The surface covered by this nanobody runs along a charged helix, through a short loop and onto the edge of a β-strand. It belongs to a response regulatory domain-containing protein from Spirochaetales.

Target sequence: MKTIRNVLILVDEADTIKEVGRQLASYMAPVHVAIVDAADFAATDLLPADAYFLGCQEPHPARFCEVERVLKGINLAGRPCGLFTLSSKSAIEYLRSISQDAELAVFSEPLFFESLKPVDRAPKVKAWVHAVLGRS

Starting nanobody: QVQLVESGGGLVQVGGSLRLSCVVSGSISSDYNIGWYRQAPGKRREMVADIFSSGALVYAGSVKGRFTISRDNAKKTSYLQMNNVKPEDTGVYYCRLEYDGDYWGQGTQVTVSS

Predicted structure:
Amino acid sequence: MKTIRNVLILVDEADTIKEVGRQLASYMAPVHVAIVDAADFAATDLLPADAYFLGCQEPHPARFCEVERVLKGINLAGRPCGLFTLSSKSAIEYLRSISQDAELAVFSEPLFFESLKPVDRAPKVKAWVHAVLGRS
Amino acid sequence: QVQLVESGGGLVQVGGSLRLSCVVSGSISSDYNIGWYRQAPGKRREMVADIFSSGALVYAGSVKGRFTISRDNAKKTSYLQMNNVKPEDTGVYYCRLEYDGDYWGQGTQVTVSS
Repeated sequence: MKTIRNVLILVDEADTIKEVGRQLASYMAPVHVAIVDAADFAATDLLPADAYFLGCQEPHPARFCEVERVLKGINLAGRPCGLFTLSSKSAIEYLRSISQDAELAVFSEPLFFESLKPVDRAPKVKAWVHAVLGRS
Repeated sequence: QVQLVESGGGLVQVGGSLRLSCVVSGSISSDYNIGWYRQAPGKRREMVADIFSSGALVYAGSVKGRFTISRDNAKKTSYLQMNNVKPEDTGVYYCRLEYDGDYWGQGTQVTVSS
């Protein structure tokens, strides 16, 4: 199993999604994390990462168009990927559709952050991050 | 009681380097997260880099590879090493500390000139 040292978190414009991304990163030590708005994404952001997290509040094809284009042209087979949203099943379906062409190992359980009671968020999000990254 | 004092800001030429410091005062353990945010005129404050008590290092994509965040727990100080600076790095840089709440410094101005 390859050691995960670099993680890319792709987010949309929503401040809440960006803050969830920051919370995910807090549980990933000792890992270097880049948080990138999908609108500012470049292909050079993708290849250094050993694991990926993609998050959005709603499907946003225009904002993720460069992410989608690059993922269709690359093979990232076996690299872990977690999908997250606040409460939108359609966002998860969208993120899953754009991530599958790159053969990412997408964790079967997406994170629905707003479905968690506030008291449960820290422990459950931490456990989810570790599950995506293959930690126990 | 927790206070944050930033220093090290100033004028720097494009491609140059600058080091910012944030000293944490007050009676707290080292179990805190600390980071740097910046705000250019007319723009929203954005995360630049964070270093978590867990040891996680987080960078905005626009600064990764050019900026390095670090902390010295004995001195209760965080550093932001800014290398190869660009005009878009101009702004007020704020230290943010997460502990039992959010604490912010007053900010230090960084101006990148050509």

Every structure here, and every gain, loss or lack of change in binding, is a computational estimate rather than a measurement. Numbering is sequential along each chain, not by an antibody scheme. Target residues are labelled as such, and all others belong to the nanobody. Each mutant is compared with the parent sequence, the best design up to that point.

## Mutant 1: S54F

What does S54F do in CDR2?

Result: It is predicted to diminish binding greatly. S54 hydrogen-bonds to the backbone of target S26, which a phenylalanine side chain cannot do. The mutant has no reliable pose, so whether the lost bond or the bulky ring matters is unclear.

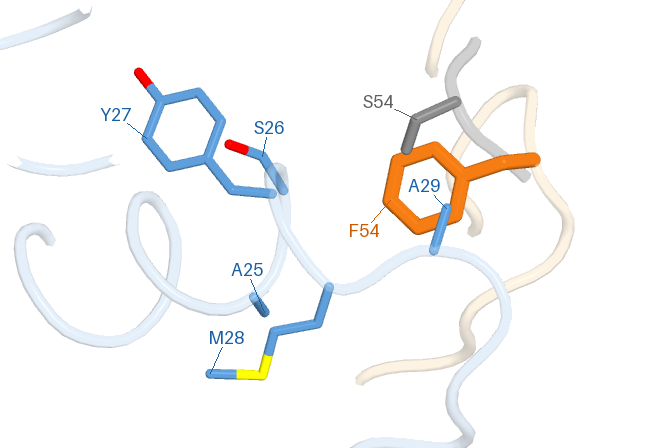
S54F near target S26 and Y27, with the old side chain gray, the new one orange and target residues blue. Dashes in these pictures mark polar contacts in a single prediction; the text goes by what most predictions agree on, which may be fewer bonds.

## Mutant 2: A56R

How does the CDR2 substitution A56R fare?

Result: Predicted binding is much weaker. A56 rests against A29 in the target's loop, and no dependable binding mode emerges with arginine. A long, charged side chain may not fit where a methyl group sits.

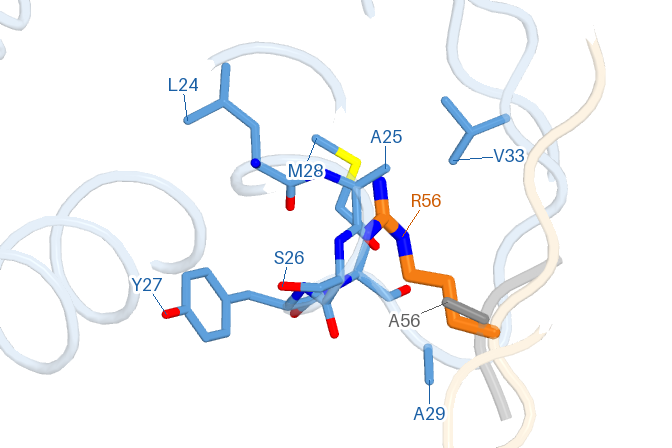
A56R laid onto the parent's pose, near target M28 and A29.

## Mutant 3: F52Y

What follows from adding a hydroxyl in CDR2 with F52Y?

Result: The mutant comes out far behind in the prediction. F52 lies against target R22 and S26, while the tyrosine version cannot be placed with confidence. The hydroxyl may crowd the helix or be buried without a partner.

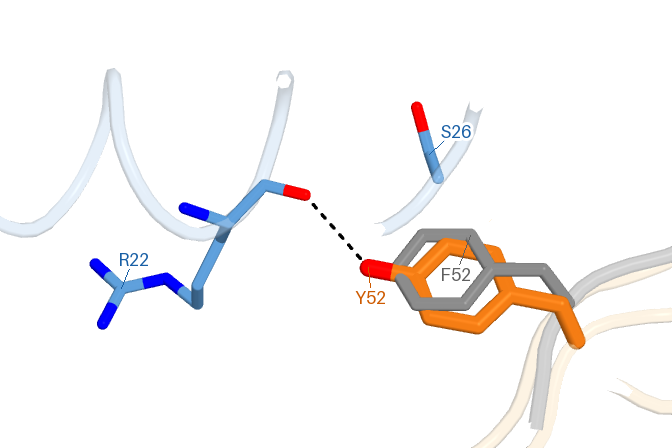
F52Y beside target R22 and S26.

## Mutant 4: D50Y

What happens with D50Y, also in CDR2?

Result: It is predicted to bind far worse. D50 presses against target R22 and forms a salt bridge with it. Tyrosine removes the charge and adds bulk, and either could explain why the modelled complex becomes uncertain.

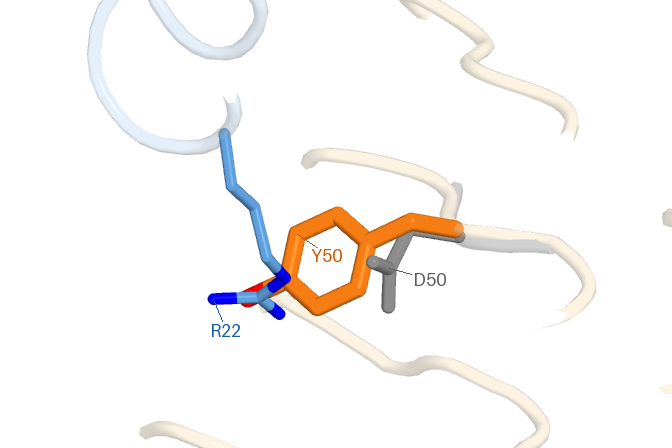
D50Y laid onto the parent's pose, beside target R22.

## Mutant 5: A56M

How does an uncharged chain, A56M, compare with alanine?

Result: This mutant is predicted to bind much more weakly. No trustworthy pose replaces the contact between A56 and target A29. Since methionine and arginine both fare badly, size is a likelier cause than charge.

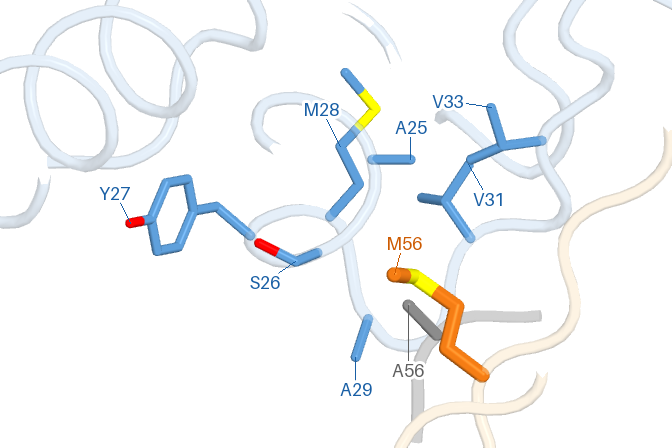
A56M near target M28, A29 and V31.

## Mutant 6: Y59D

What is the effect of Y59D, where CDR2 meets the target's strand?

Result: It is predicted to boost binding. Like tyrosine, aspartate makes backbone hydrogen bonds with target V33 and I35, and it adds a hydrogen bond to target H32. L57 loses its packing on target H32, and K64 on target A34. A small polar group may suit the histidine well enough to outweigh those losses. Y59D joins the parent sequence.

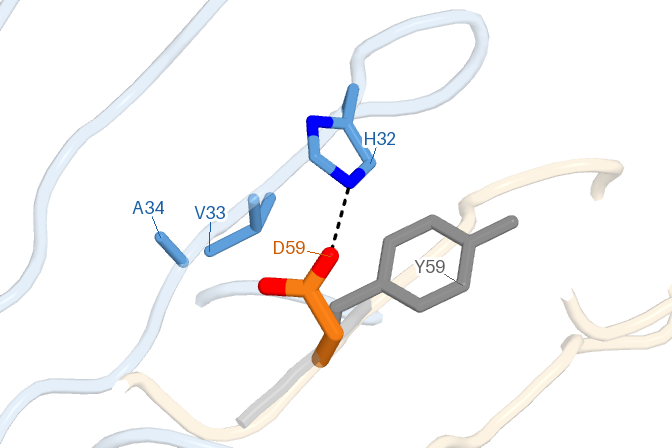
Y59D beside target H32, V33 and A34.

## Mutant 7: V58Y

What about V58Y, next door in CDR2?

Result: Predicted binding is far weaker. V58 nestles against target V33 and I35, a hydrophobic patch well matched to a compact, branched side chain. Tyrosine yields no convincing pose, perhaps because its ring pushes the paired strands apart.

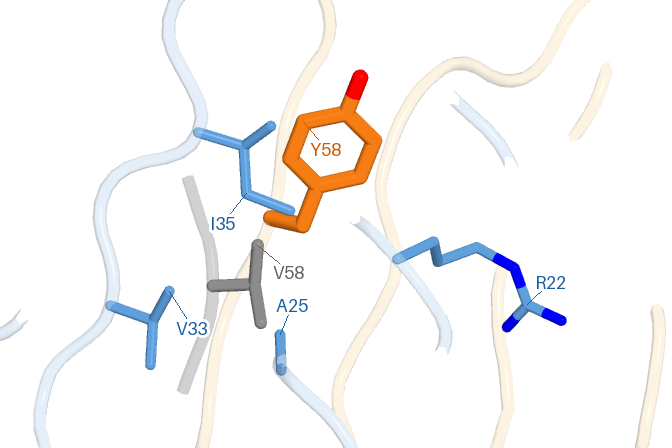
V58Y near target V33 and I35.

## Mutant 8: F52M

How does replacing a ring with a flexible chain, F52M, turn out?

Result: The mutant is predicted to bind more tightly. Methionine keeps phenylalanine's contacts with target R22 and S26, and framework Y37 gains a hydrogen bond to target E19. A slimmer side chain may let the helix settle more comfortably, consistent with the poor showing of tyrosine. F52M is carried forward.

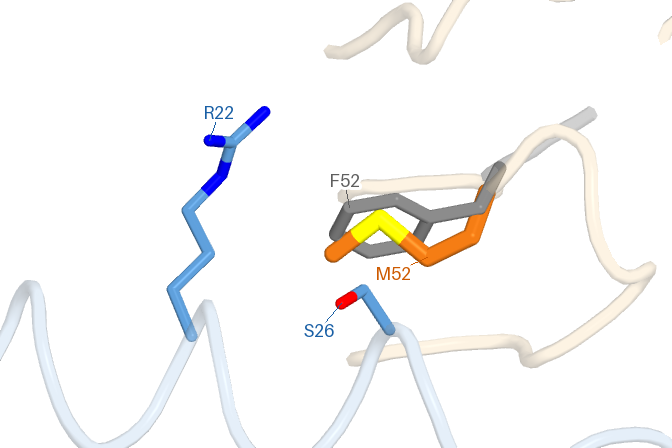
F52M beside target R22 and S26.

## Mutant 9: N33Y

What does N33Y change in CDR1?

Result: It is predicted to diminish binding sharply. N33 only grazes target R22, so there is little direct contact to lose. The mutant's placement is unreliable, and crowding by the ring is one possible cause.

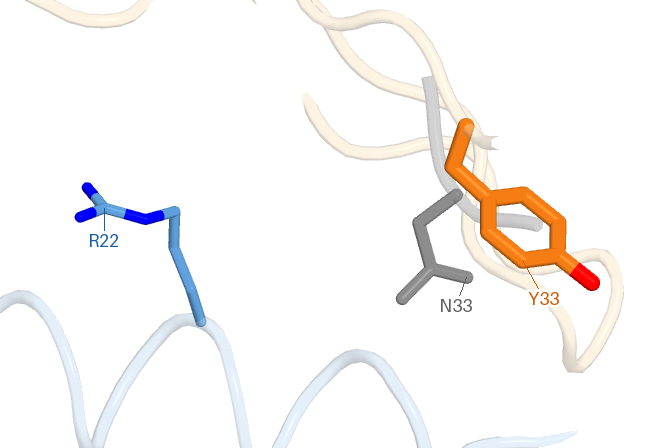
N33Y near target R22.

## Mutant 10: S54M

How does S54M perform in CDR2?

Result: It comes out ahead in the prediction. Serine's hydrogen bond to the backbone of target S26 gives way to methionine packing against target Y27, and M52 now also reaches target A25. This nonpolar contact appears to repay the lost bond. Methionine may adapt where rigid phenylalanine cannot, although S54F was tried in an earlier parent. The parent sequence now includes S54M.

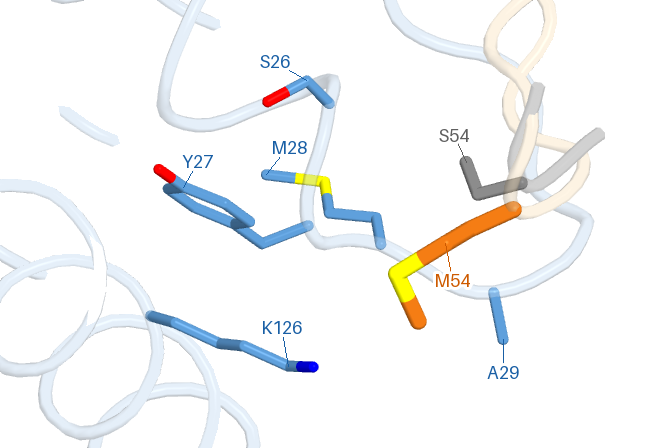
S54M near target S26, Y27 and M28.

## Mutant 11: D50E

What comes of lengthening an acidic side chain with D50E?

Result: The mutant is predicted to bind much worse. Glutamate retains both the packing and the salt bridge with target R22, yet Y37 loses its bond to target E19 and M54 leaves target Y27. The extra methylene probably shifts the fit, suggesting that length matters here as well as charge.

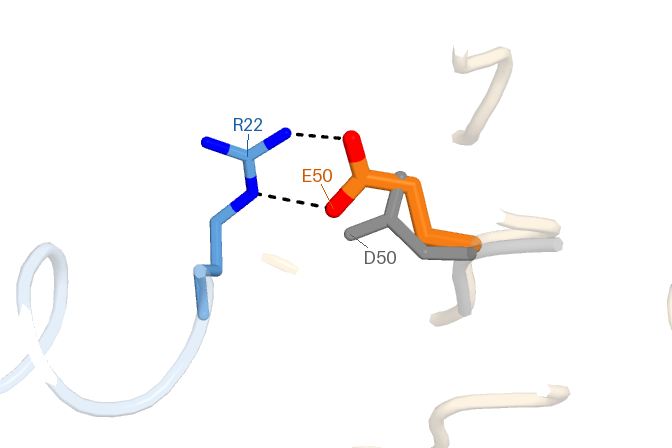
D50E beside target R22.

## Mutant 12: N33H

Where does N33H in CDR1 leave the design?

Result: Predicted binding is weaker. Asparagine just brushes target R22 and S26, whereas histidine packs against target S26. That added contact does not explain the decline, though both rings tried here do worse than asparagine.

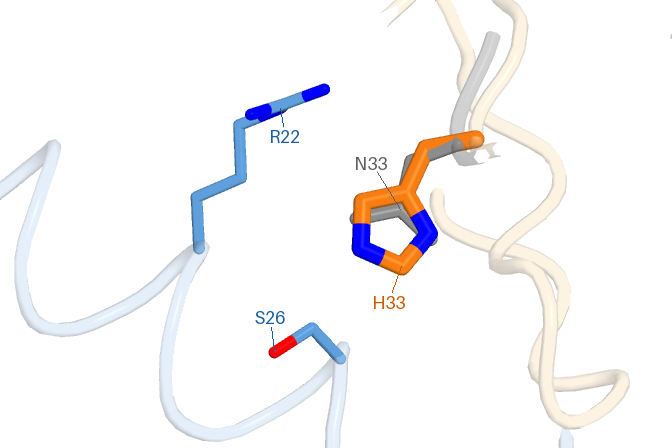
N33H near target R22 and S26.

## Mutant 13: L57I

What does swapping isomers with L57I do in CDR2?

Result: It is predicted to bind far more weakly. Isoleucine preserves the backbone hydrogen bonds with target V31 and V33 and adds packing on target H32, while S53 gains a bond to the backbone of target S26. However, three framework contacts disappear: Y37 with target E19, R44 with target D15, and M47 with target I35. Branching nearer the backbone may tilt the nanobody, trading distant contacts for local ones.

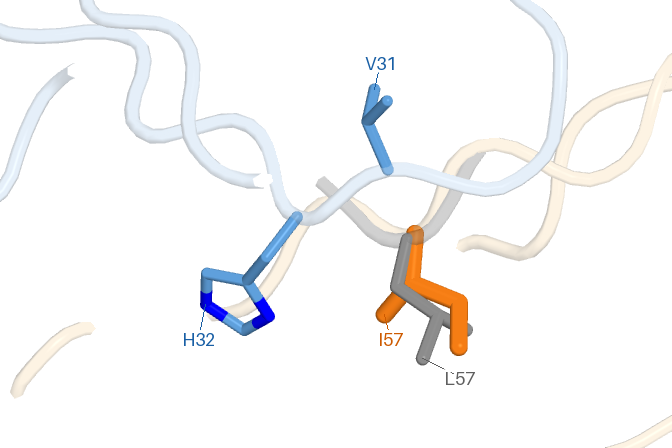
L57I beside target V31 and H32.

## Mutant 14: R96N

How does the design respond to R96N in CDR3?

Result: It comes out far behind in the prediction. In the current parent, R96 forms a salt bridge with target E19 and packs against target R22 despite their shared positive charge. Asparagine loses the bridge and hardly reaches target R22, and the bond from Y37 to target E19 also goes. Arginine's reach and charge seem to be worth the nearby repulsion.

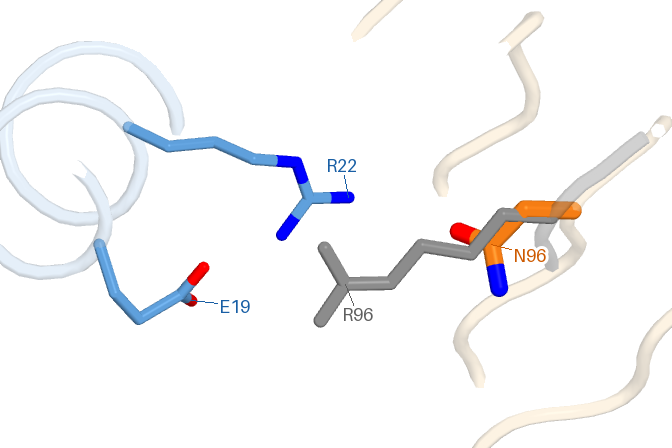
R96N near target E19 and R22.

## Mutant 15: V58W

What is the outcome of V58W in CDR2?

Result: The substitution is predicted to diminish binding severely. Valine's fit against target V33 and I35 is not replaced by any credible arrangement. Tryptophan, like tyrosine, is probably too large.

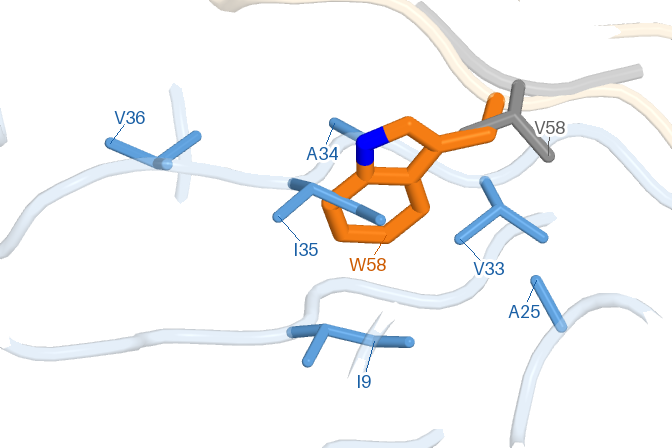
V58W laid onto the parent's pose, near target V33 and I35.

## Mutant 16: V58F

And a purely hydrocarbon ring, V58F?

Result: Predicted binding is again much weaker, with the pose in doubt. Phenylalanine is hydrophobic like valine and lacks the polar groups of the other rings, which points to size or shape as the problem beside target V33 and I35.

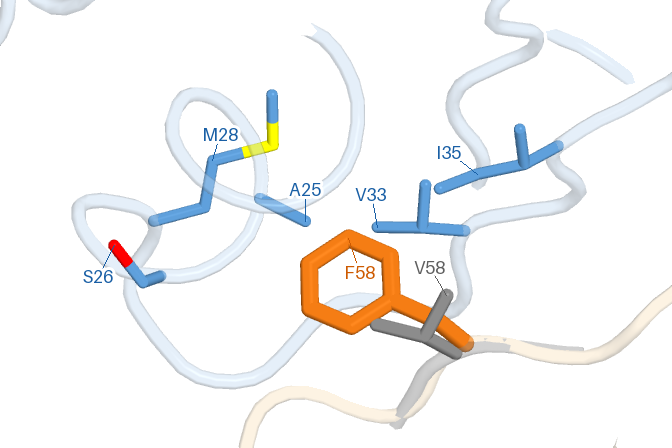
V58F laid onto the parent's pose, near target V33 and I35.

## Mutant 17: A56K

What does A56K do in CDR2?

Result: It is predicted to bind far worse. In this parent, A56 sits against target M28, and lysine leaves the binding mode unresolved. Together with arginine and methionine, this suggests little room beside the loop.

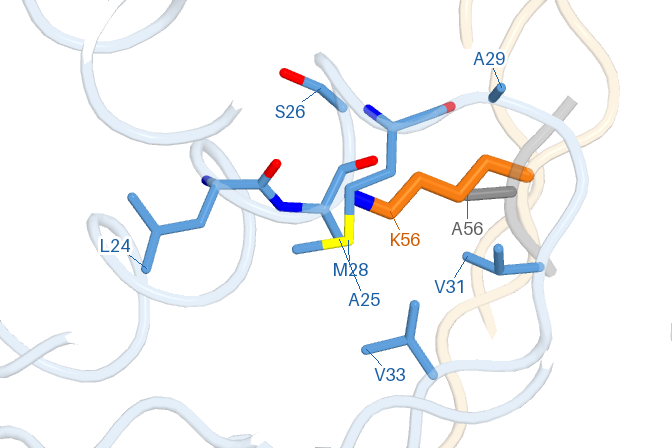
A56K laid onto the parent's pose, near target M28 and A29.

## The final design

The best design carries Y59D, F52M and S54M. It is predicted to bind far better than the starting nanobody, and its interface is modelled with confidence.

Final nanobody: QVQLVESGGGLVQVGGSLRLSCVVSGSISSDYNIGWYRQAPGKRREMVADIMSMGALVDAGSVKGRFTISRDNAKKTSYLQMNNVKPEDTGVYYCRLEYDGDYWGQGTQVTVSS

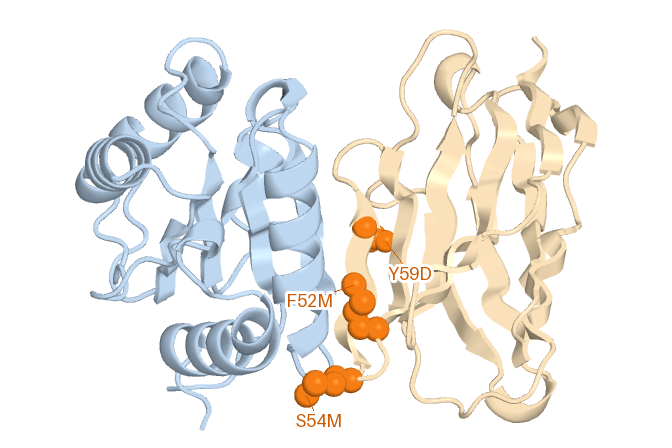
The whole final complex, with the target pale blue, the nanobody pale orange and the side chains that differ from the start as orange spheres.

## What this target wants

Along the target's strand, the predictions favor backbone pairing: L57 with target V31 and V33, D59 with target V33 and I35, and G61 with target I35. Compact V58 and framework M47 cover the hydrophobic side chains there. Aspartate is preferred to tyrosine at position 59, although its bond to target H32 is absent from the final model.

On the helix, the predictions favor complementary charges of suitable length. D50 and E98 bridge to target R22, R96 to target E19, and R44 to target D15, while Y37 hydrogen-bonds to target E19. Flexible, nonpolar methionines suit position 52, against target R22, A25 and S26, and position 54, against target Y27. Beside target M28, position 56 does best as alanine.

The predictions argue against rings at nanobody positions 33, 50, 52, 54 and 58, long side chains at 56, and asparagine at 96. Even the conservative substitutions D50E and L57I are strongly disfavored, apparently because they keep their local contacts while disturbing others across the interface.